The target was a bacterial pyridoxamine 5-phosphate oxidase.

Target sequence: MDRNELIAIFNKRPRIGTLSTANAKGEVNVAVFGSPQMVDENTVVMGIGRNRTMLNLKENPKAVFIVMEPGKTLLDWKGARVYLEVLDMEEAGGFFDTIKEAIGKAAGPQAAAMIRAAIRFRISEVRPLVDPMA

Starting binder sequence: HNLSPEERQERENKSNQRVYAKASDEVEAAAEKARNGEITQEELEEIIMETQAKILKAGGSDGLFLLSFLNVLASEVLEEIYGQ

Co-folded model of the target and the binder:
């Protein structure tokens, strides 16, 4: 899948997305997230509240985002496994304000009020959603 | 409908704002009752779960997106009141 196809699927509304993280001890967490967006071929941004995912990313910058679009059968599902590494996490400032404003436009000021940090990720690897090596 | 992509997005955004605000207000109202001792922790958690189901249904294709914010609110409310 080329990066333009990935951006189209990743940023599509709607799509199913989960983010997998781990703490420094390797204890894993997975949660559904709607806010992650690709802003270029190599960069994902998101807003996040104070939760286990945020705490994990402060201890361990590695994550995996699975983006999925349902098909008629399991083999017809579209998506990718997007491997991520935190570049920065800002709890205030221009980047934080920009992400908070975008969420406010999409879901209102009460939703924007739930955001405690903005995260910028580098994409380190993209793997197929359905992979014979799984 | 022959809405432009921008017009469609604006309508979806307004719908999402209304759906989320209603769910957020319901959780905050229940949280106030819990703070006042009018309902138990278990009753508050039940109301939160019911509200999560409502937002998924009312949000349609954006239900999971809106739910992510409601979950942050729910977590903050429970931590504030019960220290979890």
């Amino acid at each position: 899948m080329d990066r333009n196809e990935l951006i189209a699927i990743f940023n599509k509304r709607p799509r199913i997305g989960t983010l997998s993280t781990a703490n420094a001890k390797g204890e894993v967490n997975v949660a559904v997230f709607g806010s992650p967006q690709m802003v270029d071929e190599n960069t994902v941004v998101m807003g996040i509240g104070r939760n286990r995912t945020m705490l994990n990313l402060k201890e361990n910058p590695k994550a995996v985002f699975i983006v999925m679009e349902p098909g008629k059968t399991l083999l017809d599902w579209k998506g990718a496994r997007v491997y991520l590494e935190v570049l920065d996490m800002e709890e205030a400032g221009g980047f934080f304000d920009t992400i908070k404003e975008a969420i406010g436009k999409a879901a209102g000021p009460q939703a924007a009020a739930m955001i405690r940090a903005a995260i910028r990720f580098r994409i380190s690897e993209v793997r197929p959603l359905v992979d014979p090596m799984a | 409908h022959n809405l432009s992509p921008e017009e469609r997005q604006e309508r979806e955004n307004k719908s999402n704002q209304r759906v989320y605000a209603k769910a957020s207000d319901e959780v905050e109202a229940a949280a106030e009752k819990a703070r006042n001792g009018e309902i138990t922790q278990e009753e508050l958690e039940e109301i939160i779960m019911e509200t999560q189901a409502k937002i998924l249904k009312a949000g349609g294709s954006d239900g999971l997106f809106l739910l992510s914010f409601l979950n942050v609110l729910a977590s903050e409310v429970l931590e504030e009141i019960y220290g979890q």

All structures and binding outcomes here were computed, and none were measured.

With D25Y+L73R engineered into the starting binder, our initial reference, the target was predicted to find it a much looser partner. On helix 1, D25 had hydrogen bonded to target Q110; the tyrosine found no steady contact, and the binder's S24 lost its bond to Q110 too. On helix 3, R73 still lay against target M114, but brought a charge to a hydrophobic contact. Either mutation could have been responsible.

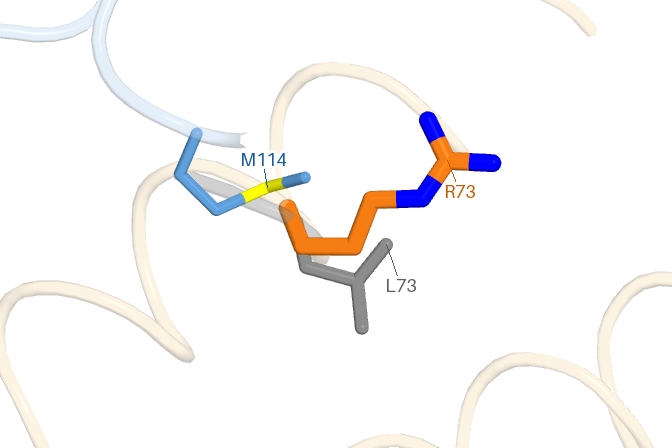
L73R beside target M114, with the old side chain in gray, the new one in orange and the target in blue. Each close-up shows one of several predicted models, with close polar atoms joined by dashes; the text counts only contacts that most of the models share.

For N13Y+Q17Y, predicted binding went down sharply. Both helix 1 amides had hydrogen bonded to the backbone of target K105. The tyrosines stayed against the target, Y13 on K105 and A106 and Y17 on G108 and P109, but made neither bond. A new bond from binder N16 to the target's A106 backbone apparently did not compensate.

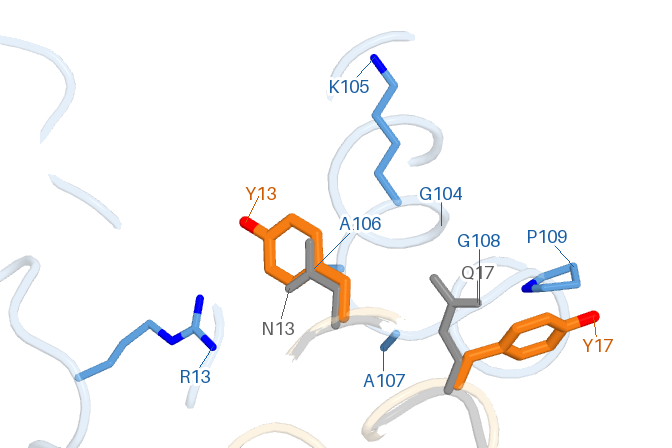
Q17Y and N13Y near target residues G104 through P109.

The next design carried Y20L+L73M+E76D, and the computed outcome was a steep decline. In the reference, Y20 rested on target Q110 and A111, L73 touched M114, and E76 formed a salt bridge with R116. The mutant could not be placed reliably, so its contacts offered no explanation.

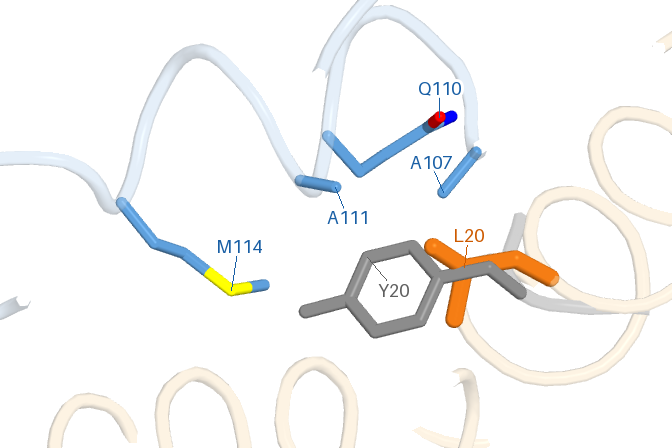
Y20L with target A107, Q110, A111 and M114.

A21S+L73G+E76V made the binder a far looser partner in the prediction, again without a trustworthy arrangement. A21 had only grazed target Q110, so I suspected helix 3: glycine removed the side chain that met target M114, valine could not pair with R116, and both are poorer helix formers.

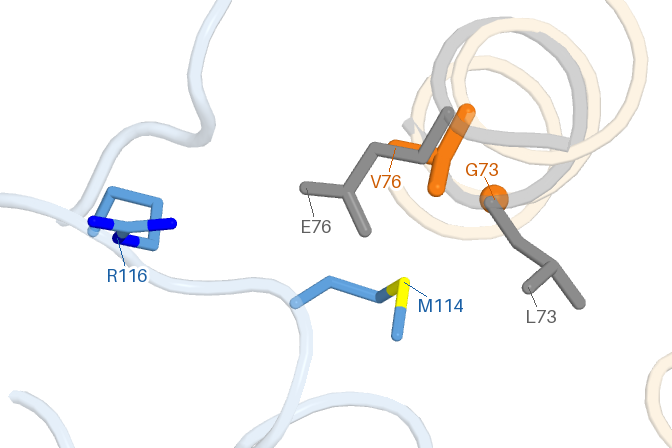
E76V and L73G with target M114 and R116.

With S61A+V72F, predicted binding went up. V72 on helix 3 had reached only target G49 and M114, whereas phenylalanine also met F33, I48 and I115, and binder S68 gained a hydrogen bond to the target's G34 backbone. In the loop, alanine largely gave up the serine's contact with target P14. The ring filling a mostly nonpolar pocket seemed the likelier cause, though it was not tested alone. This design became the reference.

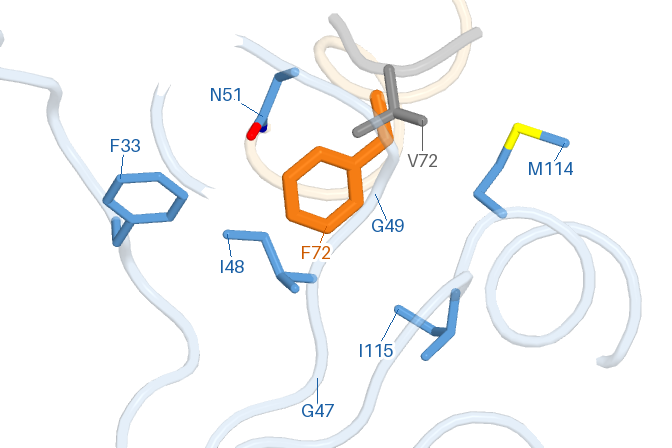
V72F among target F33, I48, G49, M114 and I115.

We then had S24Y+L73I, for which the model gave a large decline. Y24 lay across target Q110 and M114 in place of the serine's hydrogen bond to Q110, and binder D25 lost its bond as well. I73 kept touching M114, but the neighboring F72 no longer did. The added bulk may have unsettled the fit around these target residues.

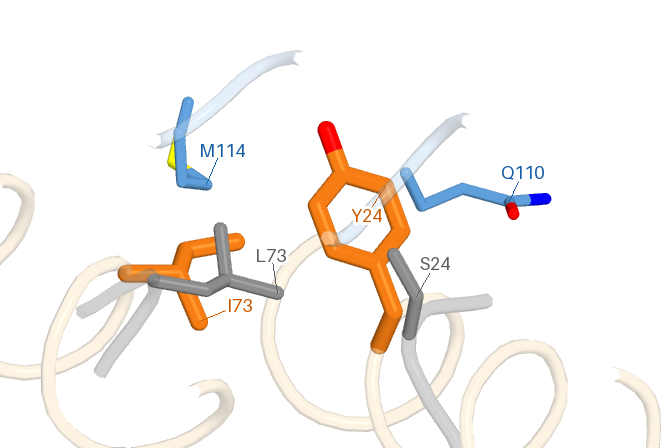
S24Y and L73I with target Q110 and M114.

Given Q17L+S75F, the target was expected to find the binder a looser partner. Leucine kept contact with target G108 but lost A107 and could not hydrogen bond to the K105 backbone. On helix 3, F75 settled against target R50 and N51, which serine had hardly reached. Neither this nor new backbone bonds from binder N13 and N16 seemed to make up for the glutamine.

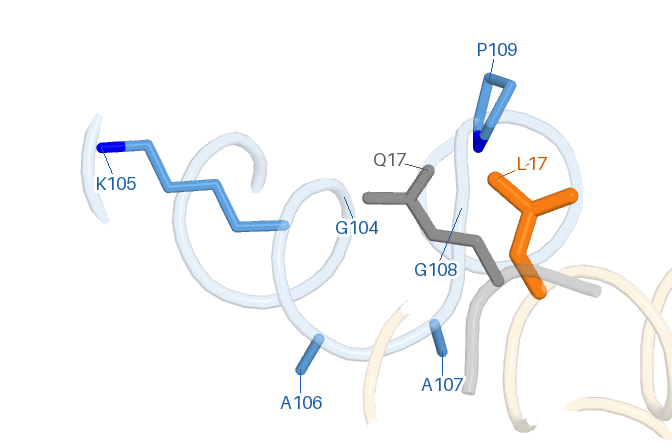
Q17L beside target residues G104 through P109.

For F69L+E76Y, computed binding fell. F69, in the middle of helix 3, had covered target I103, A107, A111 and I115; leucine reached only I103 and A111. Y76 exchanged the salt bridge with target R116 for contact with M114, which binder F72 lost. Reduced hydrophobic coverage and the missing charge pair were both plausible costs.

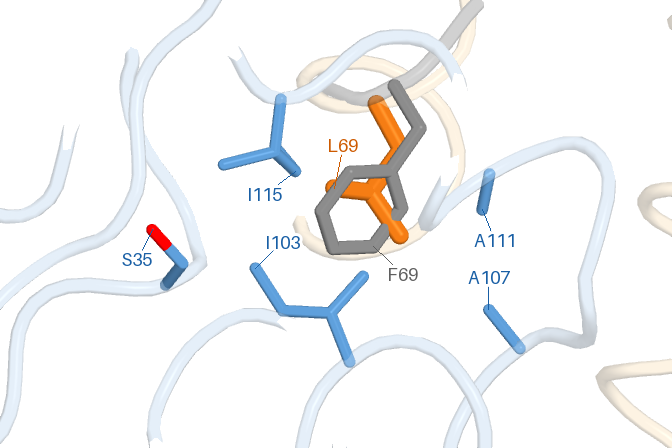
F69L with target S35, I103, A107, A111 and I115.

The mutations N16K+E76R brought a severe predicted decline. Binder position 16, on helix 1, only brushed target A106 and A107 before and after. R76 lay on target M114 and put a positive charge where glutamate had paired with R116, which I took to be the main problem. Binder E79 picked up a salt bridge to target R50 without rescuing the design.

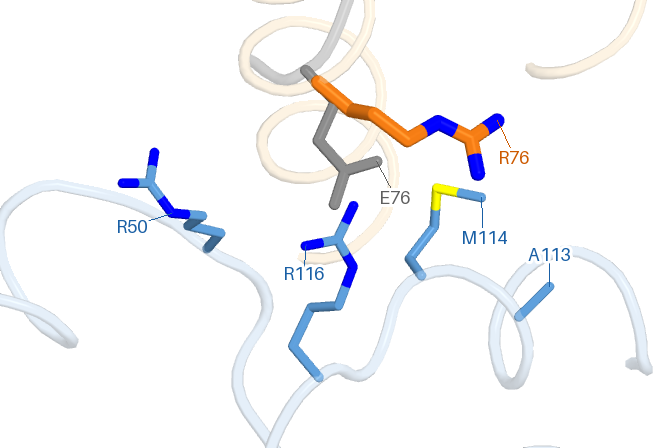
E76R near target R50, M114 and R116.

With N13D+S24N, the binder was modelled as an essentially unchanged partner. D13 turned simple contact with target K105 into a salt bridge, while N24 touched target Q110 without the serine's hydrogen bond. The effects may have cancelled, or both may have been small. The reference stayed as it was.

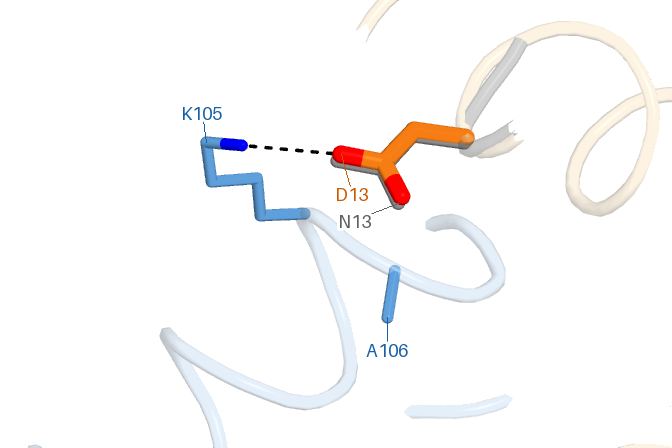
N13D beside target K105 and A106.

For A61P+D62N+F72E, predicted binding dropped steeply. In the loop, P61 rested on target P14, and N62 lost the aspartate's salt bridge to target R13. E72 hydrogen bonded to the target's G49 backbone but gave up the ring's hydrophobic contacts. Placing a carboxylate in that pocket was probably costly, though the loop mutations could have contributed.

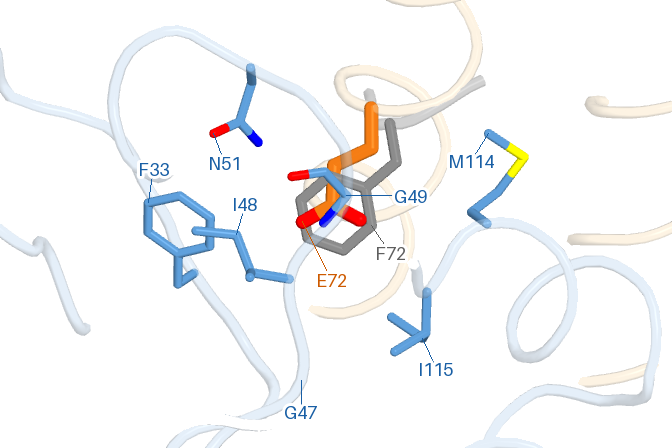
F72E with target F33, I48, G49, M114 and I115.

The next change was D62N+L64F+S75D, and the computed outcome was an improvement. This time N62 held target R13 through a hydrogen bond, so the salt bridge was evidently dispensable in this combination. Early in helix 3, F64 packed against target I16 and V32, where leucine had made only glancing contact. D75, like the serine, scarcely reached target R50 and N51, although its charge might suit the arginine. No mutation could be credited alone, and all were carried into the new reference.

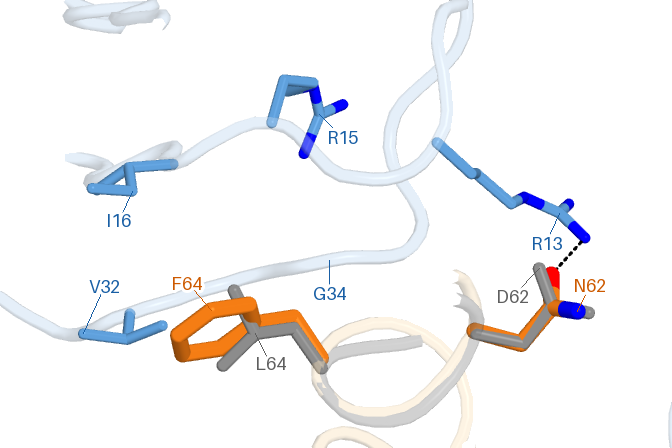
L64F and D62N with target R13, R15, I16, V32 and G34.

N13V+S68E left the target with a looser partner, according to the model. V13 drew away from target K105 and A106. On helix 3, E68 kept the serine's bond to the target's G34 backbone and added bonds to S35 and contact with F33, while binder F69 lost S35. The contacts did not clearly explain the result, though desolvating a glutamate may have cost more than its bonds returned.

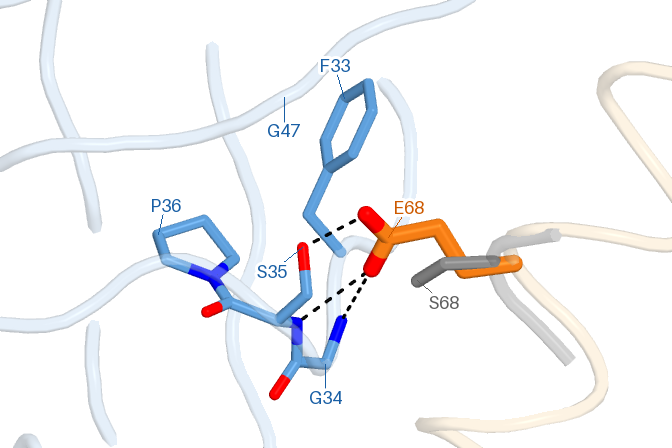
S68E beside target F33, G34 and S35.

With A21L+F69W, expected binding went far down. W69 retained most of the phenylalanine's contacts but lost target A107. L21 pressed on target Q110, and the bonds from binder S24 and D25 to that glutamine disappeared. Either larger side chain might have nudged helix 1 out of position.

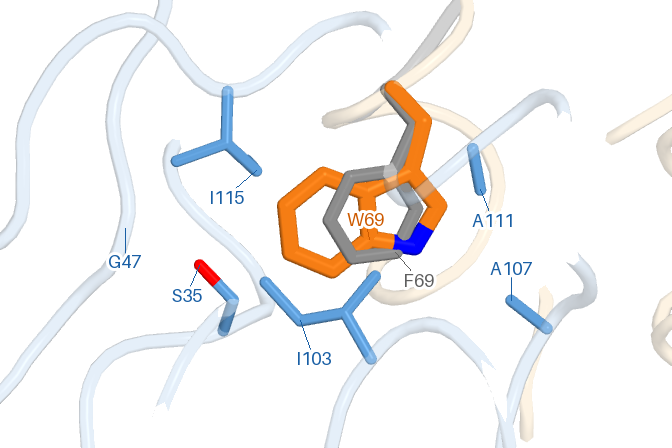
F69W among target S35, I103, A107, A111 and I115.

Introducing D25Q+F72L gave a large computed decline. Q25 had no stable contact, and the bonds from binder S24 to target Q110 and from N62 to target R13 also went. L72 reached only target G49 and M114, just as valine had, suggesting that hydrophobicity without the ring's reach was not enough.

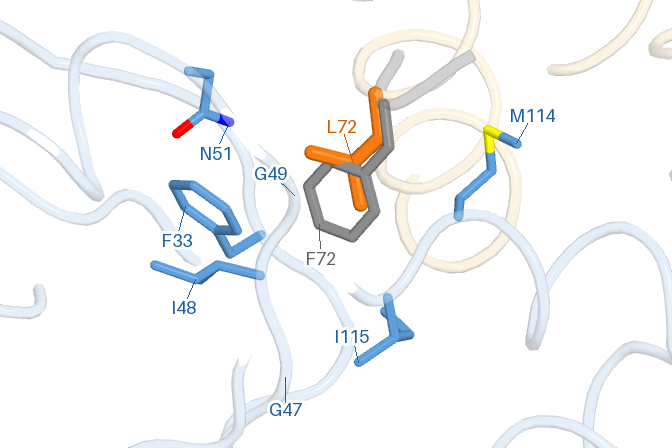
F72L with target F33, G47, I48, G49, M114 and I115.

Carrying Y20F+F64L, the binder was predicted to be much the same partner as before. F20 sat on target Q110 and A111 as tyrosine had, so the hydroxyl appeared unimportant. L64 kept target I16 but lost V32, which cautioned against attributing the earlier gain to F64 alone. The reference was retained.

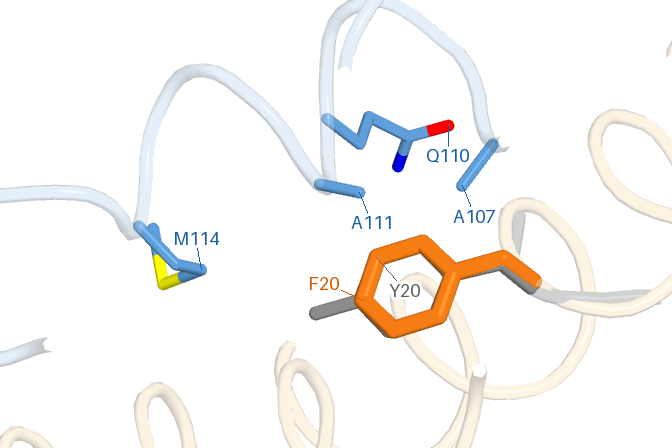
Y20F with target A107, Q110, A111 and M114.

For F64K+F65L+F72T, modelled binding fell heavily, and the binder moved to a different pose. On helix 3, F65 had lain against target R13, S35 and A106; L65 instead met V39, V45, F95 and T98. K64 only skimmed target V39, and T72 hydrogen bonded to Q37. Stripping these rings together probably removed what located the helix.

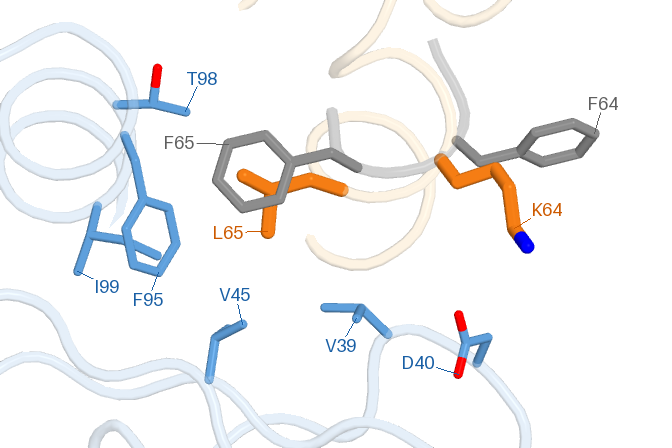
F65L and F64K near target V39, V45, F95 and T98, with the old binder laid onto the new pose.

The design with L66Y+F69M+E76M showed a large predicted decline and yielded no dependable complex. On helix 3, L66 had only just reached target A107, so tyrosine may have crowded it. The methionines removed the central ring and the charge that paired with target R116, but their separate effects could not be resolved.

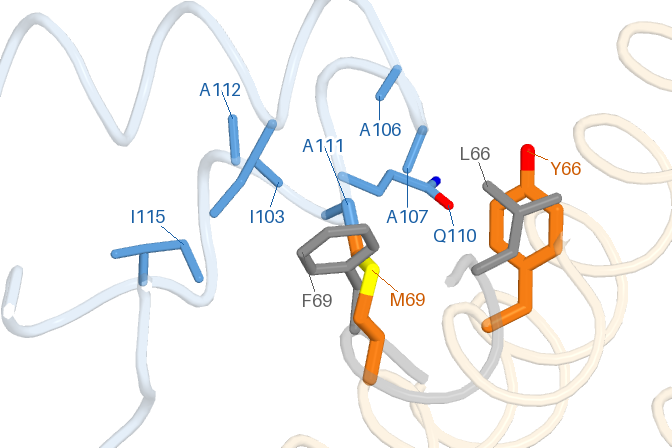
F69M and L66Y with target I103, A106, A107, A111 and I115.

The best design overall combined S61A+V72F with D62N+L64F+S75D. It was predicted to bind far better than the starting binder, with a confidently modelled interface.

Final binder sequence: HNLSPEERQERENKSNQRVYAKASDEVEAAAEKARNGEITQEELEEIIMETQAKILKAGGANGFFLLSFLNFLADEVLEEIYGQ

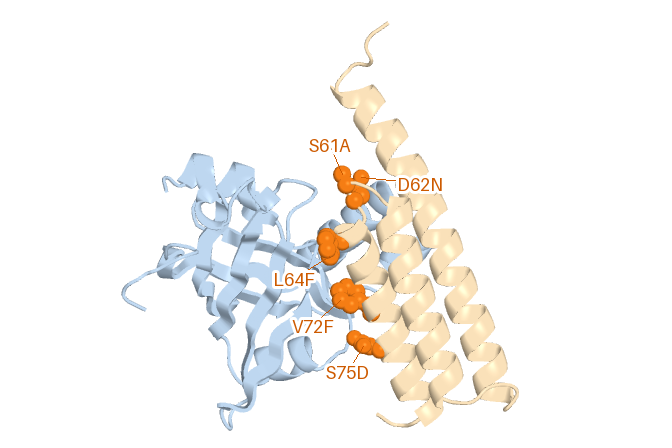
The final complex, with the target in pale blue, the binder in pale orange and the side chains that differ from the start as orange spheres.

Taken together, the predictions favored a hydrophobic face on helix 3, bordered by polar contacts. Phenylalanine suited binder position 72, against target F33, I48, M114 and I115, and position 69, against I103, A107, A111 and I115. F65 and L73 completed that face, while position 64 accepted phenylalanine or leucine against target I16. Around it, the favored designs kept E76 paired with target R116, a small S68 bonded to the G34 backbone, and a polar residue at 62 for target R13. On helix 1, they kept Q17 bonded to the target's K105 backbone, asparagine or aspartate at 13, an aromatic ring at 20, and D25 bonded to target Q110.

The predictions argued against smaller or charged residues at 72, either smaller or larger ones at 69, loss of the glutamate at 76, and bulky side chains at 21, 24 or 25 near target Q110. Because every mutation came with others, these preferences remained inferences from combinations.